# Designing a nanobody against a Flavobacterium DUF1810 domain-containing protein

Target sequence: MHSNIALEKYLQAQENTYLQALSEIKAGKKQSHWIWFIFPTIASRFAPTEYNIKYALQSKQEAIDYLNHPILGQRLIEVTTELFKSPTTNIQDIFPKPDIKKIKACMTLFYKIAPEIDMFQKVIIKYFLAEFDQTTMQLVDNL

Starting nanobody, numbered sequentially along the chain: EVQLVESGGGLVQAGGSLRLSCVASGITIADDILAWYRQPPGNERDWVATIHGDRTAYADSVKGRFTVSRDNAKNTLYLQMNSLEPEDTATYYCWDVTNDIWGQGTLVTVSS

The two are predicted to dock like this:
Amino acid sequence: MHSNIALEKYLQAQENTYLQALSEIKAGKKQSHWIWFIFPTIASRFAPTEYNIKYALQSKQEAIDYLNHPILGQRLIEVTTELFKSPTTNIQDIFPKPDIKKIKACMTLFYKIAPEIDMFQKVIIKYFLAEFDQTTMQLVDNL
Amino acid sequence: EVQLVESGGGLVQAGGSLRLSCVASGITIADDILAWYRQPPGNERDWVATIHGDRTAYADSVKGRFTVSRDNAKNTLYLQMNSLEPEDTATYYCWDVTNDIWGQGTLVTVSS
Repeated sequence: MHSNIALEKYLQAQENTYLQALSEIKAGKKQSHWIWFIFPTIASRFAPTEYNIKYALQSKQEAIDYLNHPILGQRLIEVTTELFKSPTTNIQDIFPKPDIKKIKACMTLFYKIAPEIDMFQKVIIKYFLAEFDQTTMQLVDNL
Repeated sequence: EVQLVESGGGLVQAGGSLRLSCVASGITIADDILAWYRQPPGNERDWVATIHGDRTAYADSVKGRFTVSRDNAKNTLYLQMNSLEPEDTATYYCWDVTNDIWGQGTLVTVSS
């Protein structure tokens, strides 16, 4: 059994919020608070606030474990696919500005660890003019 | 009925130039996010260039040599490729990112 404690916090946070997050993305507007555990980011990428620390992936291996998790990985791909499918081409229509940075960092992280899953790059191309988050790239290489 | 059709590929010597075209039918691409990708023989597809409105972005390997543009009246995306190198040999695909539609590709071969 892999490290259940490291990933359990995501399952617990998503238990009552994943379907709400998916529905809000399908509707084209985030309206509730779920960014940290639906689109997780690498440790140290953002300011050390409570939720940024709590839901940060601590290493490249932890991000791999997240993506390979039979529930968490499938949810990440599903919610990313629905984000890509949005009829808008302007990410500010969907997310407030602080969350936009987290989307970019999350997509960059998972593209870096699994470049064969093209949906992460597709989101970067669609919403960020193919500009990846360089800080995330550097952090993943150092962790 | 929506199609993207690439053309303009062929054999060219190193240092040469080609212009690729991608003609859209069944949709209007004027406001779309558009991209070029390429697949070198035996390799994964690589991003080449993206255009949206007046904004463009290029992969480092082609920056300064390739120019993406569009002609909205002709519903066509272009890739001007200058100073071609053997490493540019690939099948080139256009992609309408907004509608998630791919063309079938056009082969570019750059000989040394």

All structures and binding outcomes here are computed predictions, with no measured affinities behind them.

## CDR2 and its surroundings

What does H52Y, in the binder's CDR2, do to the starting design?

Result: It is predicted to weaken binding and is dropped. H52 grazes target T89 and L129, whereas tyrosine grazes only L129. Binder V97 also loses its packing against target F84, so the larger ring may shift the fit while adding nothing.

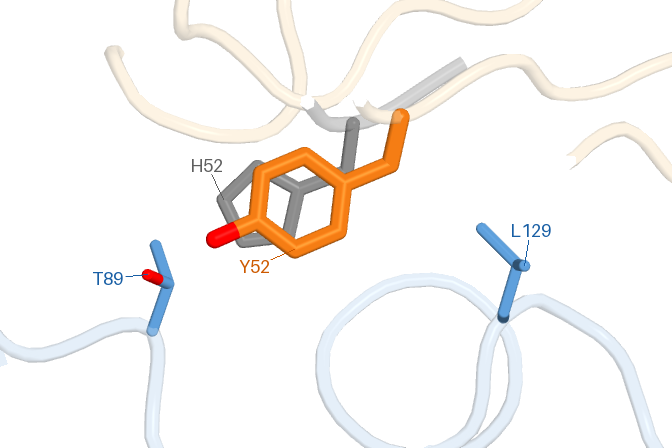
H52Y beside target T89 and L129, with the old side chain gray, the new one orange and target residues blue. Each close-up shows one of several predicted models, with close polar atoms joined by dashes; the text goes by what most predictions agree on, which may be fewer bonds.

How does A57N, also in CDR2, compare with the starting design?

Result: This candidate ranks higher and becomes the best design so far. Alanine simply rests against target L129. Asparagine keeps that contact and adds a hydrogen bond to the L129 backbone. Loops often leave backbone groups available to a short polar side chain, which probably explains the gain.

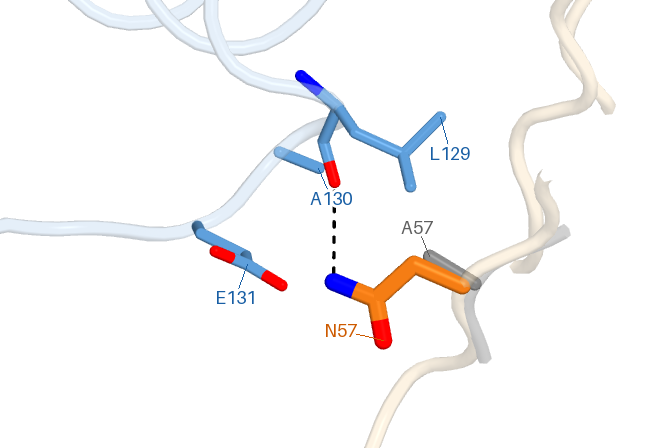
A57N with target L129, A130 and E131.

What happens when I33N and A35Q in CDR1 are combined with T50S and R55Y in CDR2?

Result: Binding is predicted to be greatly impaired, and the set is discarded. Previously, binder I33 lay against target T89 and K126, R55 leaned on L129, T50 brushed I125, L129 and A130, and A35 had no stable contact. The candidate has no reliable docked position, and no single substitution can be blamed.

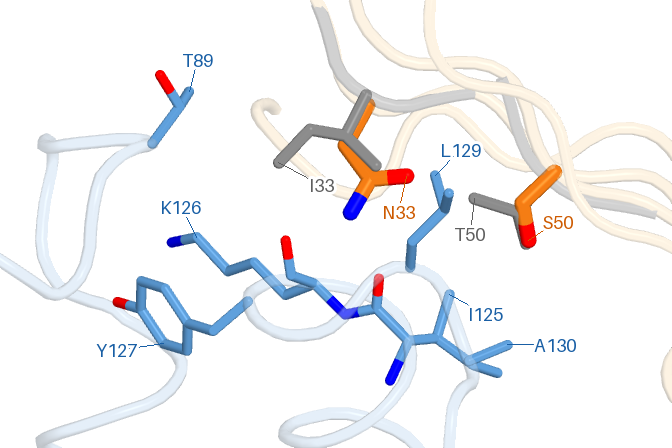
I33N and T50S laid onto the earlier design's pose, near target T89, I125, K126, L129 and A130.

What if the binder's position 52 loses its side chain through H52G?

Result: The substitution is predicted to be harmless, but with no clear gain, H52 stays. Glycine keeps a faint contact with target L129 and loses the one with T89. Binder R55 gains a salt bridge to target E131, and N57 a hydrogen bond to the A130 backbone. Meanwhile, binder I33 stops packing against target K126, and N57 against L129. These changes may cancel, and the histidine ring appears dispensable.

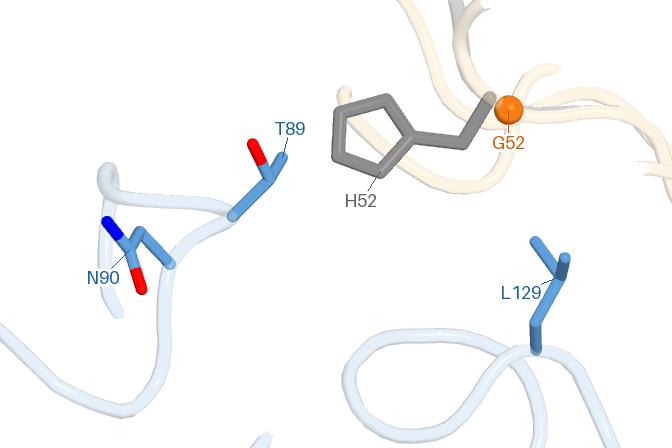
H52G with target T89, N90 and L129.

Does trimming a methyl group from CDR2 with T56S matter?

Result: The candidate ranks about level with the best design so far, so T56 remains. Both threonine and serine only skim target L129, suggesting that the methyl contributes little.

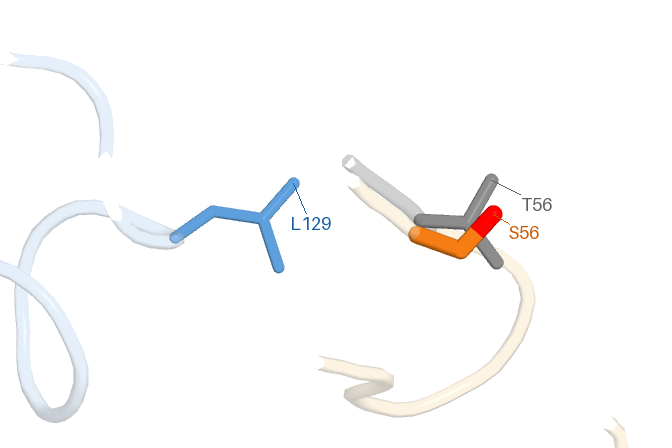
T56S beside target L129.

## The CDR3 and CDR1 contacts

How does the binder respond to D100P in CDR3?

Result: It is expected to be a much weaker binder, and D100 is retained. Aspartate sits against target F84 and forms a salt bridge with K122, both in helices. With proline, no dependable complex emerges. Proline removes the negative charge and restricts the backbone, and either could disturb this contact.

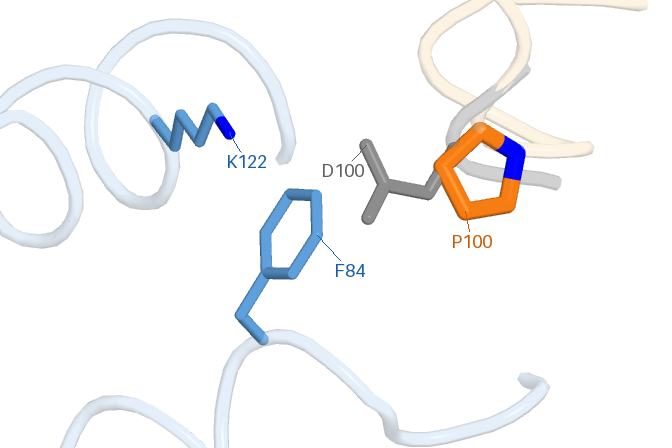
D100P with target F84 and K122.

What does a positive charge in CDR1, from I33K, do?

Result: I33K ranks far lower and is set aside. Isoleucine offers a compact nonpolar surface to target T89 and K126, while the lysine candidate cannot be placed with confidence. A long, charged side chain may fit poorly here, particularly beside the target's own lysine.

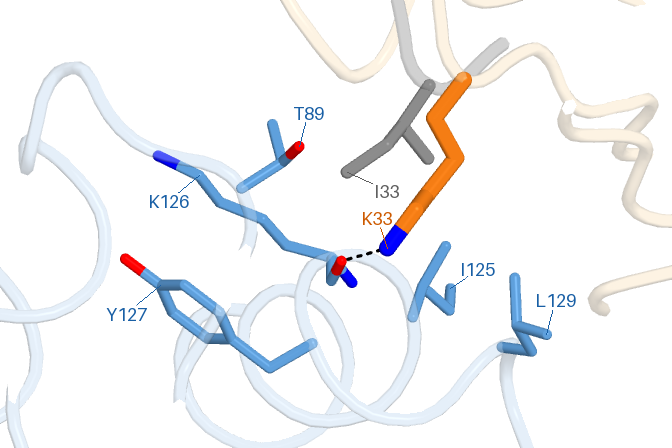
I33K near target T89, I125, K126 and L129.

Staying in CDR1, what is the effect of A35I?

Result: It is predicted to be very harmful, so A35 stays. Alanine has no persistent target contact, yet isoleucine leaves the docking uncertain. Lost contacts at this position cannot explain that. The extra bulk may crowd neighbouring binder side chains.

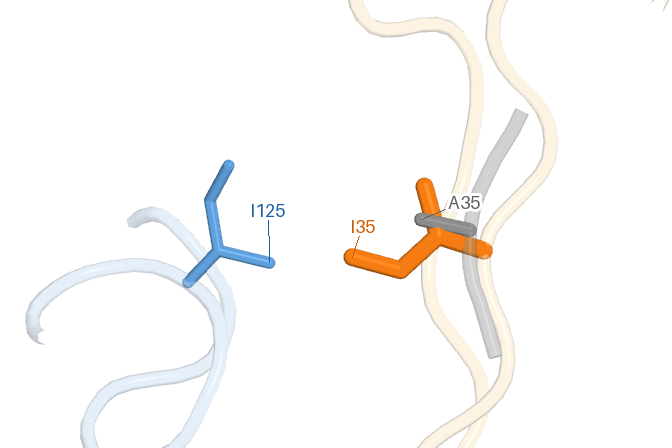
A35I near target I125.

How do I33L, T50I, N57D and D100G fare together, spanning all three CDRs?

Result: The combination is predicted to weaken binding sharply and is not kept. No trustworthy pose is found. Glycine cannot reproduce the salt bridge from binder D100 to target K122, and aspartate lacks the hydrogen-bond donor that N57 can offer the target's L129 backbone. Positions 33 and 50 stay uncharged but change shape. Any of these could contribute.

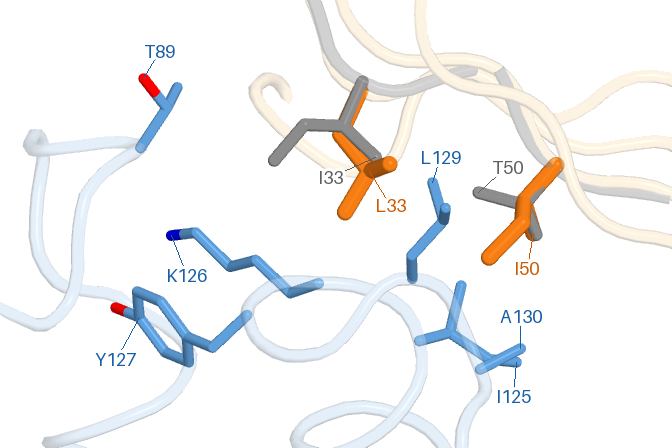
I33L and T50I laid onto the earlier design's pose, near target T89, I125, K126, L129 and A130.

What about an aromatic side chain in CDR1, with I33Y?

Result: This candidate ranks much lower, and I33 remains. The packing against target T89 and K126 gives way to an unresolved binding position. Since both tyrosine and lysine do poorly on their own, the space may suit only a compact side chain.

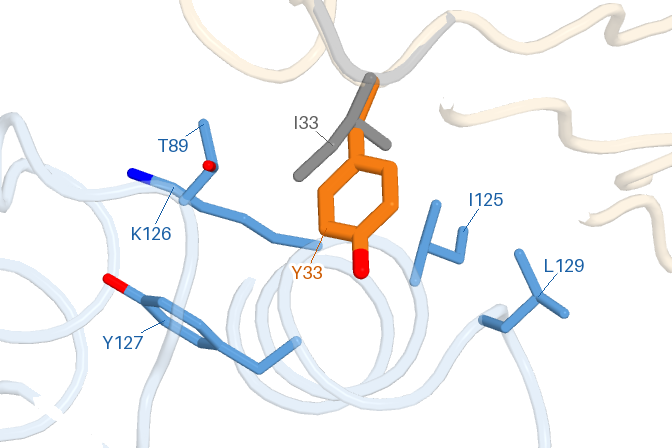
I33Y laid onto the earlier design's pose, near target T89, I125, K126 and L129.

What follows from D100E, which lengthens the CDR3 side chain but keeps its charge?

Result: It is predicted to impair binding severely and is dropped. Glutamate still rests on target F84, but the salt bridge to K122 disappears, and binder T98 loses its packing against target T89. One extra carbon seems to put the acidic group out of register.

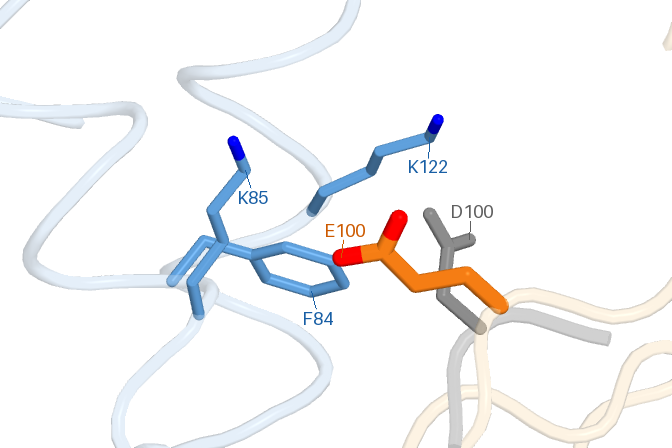
D100E with target F84, K85 and K122.

## Around the target's 125–130 segment and across to CDR3

What does T50P do at the start of the binder's CDR2?

Result: It is predicted to improve binding, and joins N57 in the best design so far. Threonine only brushes target I125, L129 and A130, whereas proline packs against all three. In the binder's framework, Y37 gains packing with target Q121, and W47 with F132. Binder N57 trades its packing on L129 for a hydrogen bond to the target's A130 backbone. The compact, nonpolar ring probably seats this hydrophobic patch more snugly.

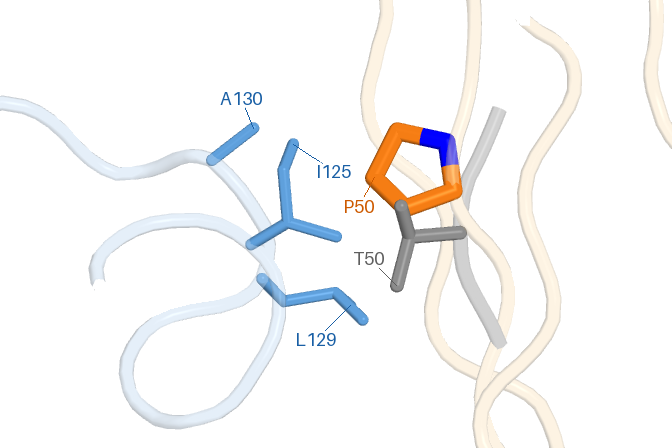
T50P with target I125, L129 and A130.

With P50 in place, how does D100E fare?

Result: It again ranks far lower, so D100 is kept. This time glutamate forms the salt bridge and packs against target K122, but loses aspartate's contact with F84. In each background, glutamate holds only one of the two partners. The shorter aspartate appears to have the reach needed for both.

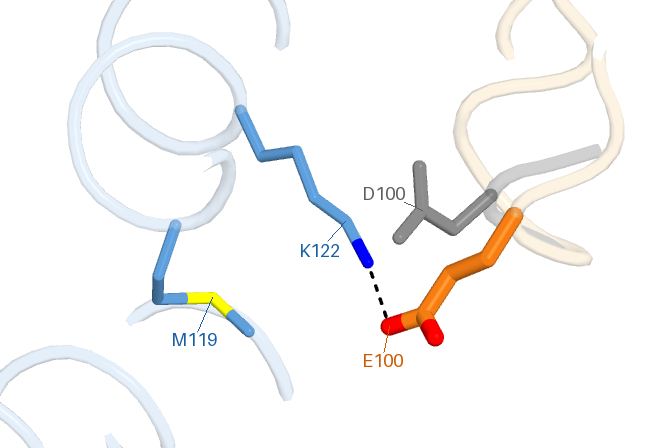
D100E with the old binder laid onto the new pose, near target M119 and K122.

What comes of T28K, A30D and I33V in CDR1, together with R55K in CDR2?

Result: The candidate is expected to be a stronger binder, and all four substitutions are carried forward. Binder positions 28 and 30 have no lasting target contact before or after. V33 packs against target T89, as I33 does in the best design so far, and both R55 and K55 merely graze L129. The contacts do not explain the gain, and no substitution can take sole credit, though valine is evidently tolerated here.

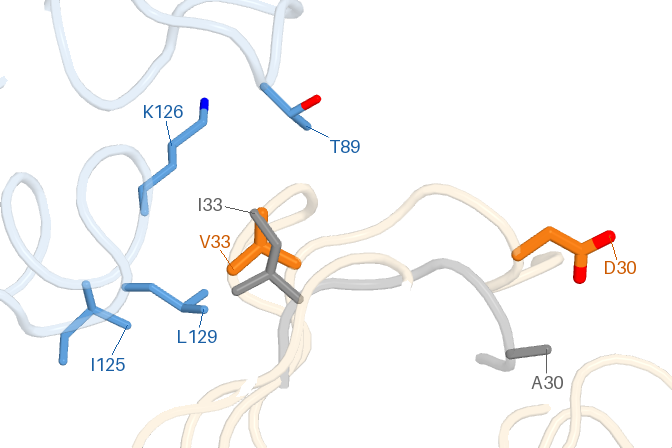
I33V and A30D, with target T89, I125, K126 and L129.

Does restoring the binder's arginine through K55R change anything?

Result: Predicted binding is about the same, so K55 stays. Arginine lies more fully against target L129 than lysine does, without a clear benefit. This suggests that the preceding gain comes from somewhere among the three CDR1 substitutions.

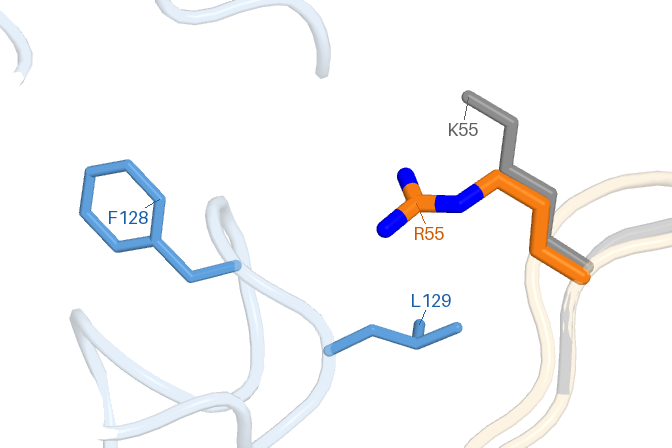
K55R with target F128 and L129.

## What this target wants from a binder

The best design overall carries T28K, A30D, I33V, T50P, R55K and A57N. It ranks far higher than the start, and its interface is predicted with confidence.

Its sequence: EVQLVESGGGLVQAGGSLRLSCVASGIKIDDDVLAWYRQPPGNERDWVAPIHGDKTNYADSVKGRFTVSRDNAKNTLYLQMNSLEPEDTATYYCWDVTNDIWGQGTLVTVSS

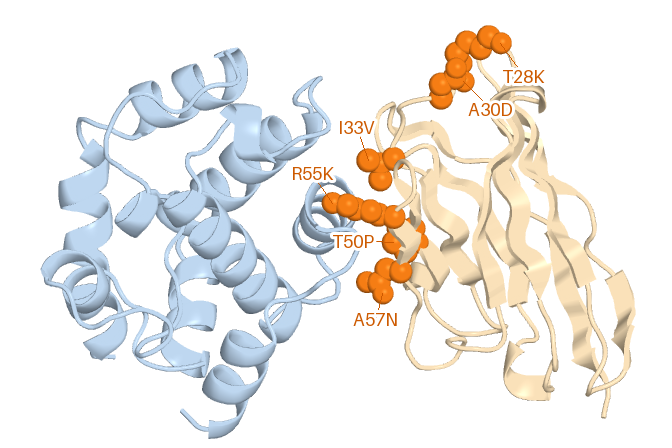
The whole final complex, with the target pale blue, the binder pale orange and side chains that differ from the start as orange spheres.

The predictions favor nonpolar cover for the target's F84, I125 and 129–132 loop. Binder W95 and V97 pack against F84 and I125 and reach K122 and K126, respectively. Binder W47 covers I125, A130 and F132, while P50 sits on L129 and A130. The two tryptophans and V97 are never substituted, so their importance is inferred from contacts alone.

Polar groups appear to need precise placement. The predictions favor aspartate at binder position 100, meeting both target K122 and F84, and asparagine at 57, hydrogen bonding to the backbone of target L129 and A130. Binder Y37 and D46 also hydrogen bond to target Q121.

Against target T89, which binder T98 also contacts, position 33 suits a compact branched residue, isoleucine or valine. Position 35 seems best left small, while 55 accepts lysine or arginine and 56 threonine or serine. The predictions argue against lysine or tyrosine at 33, isoleucine at 35, tyrosine at 52, and proline or even glutamate at 100.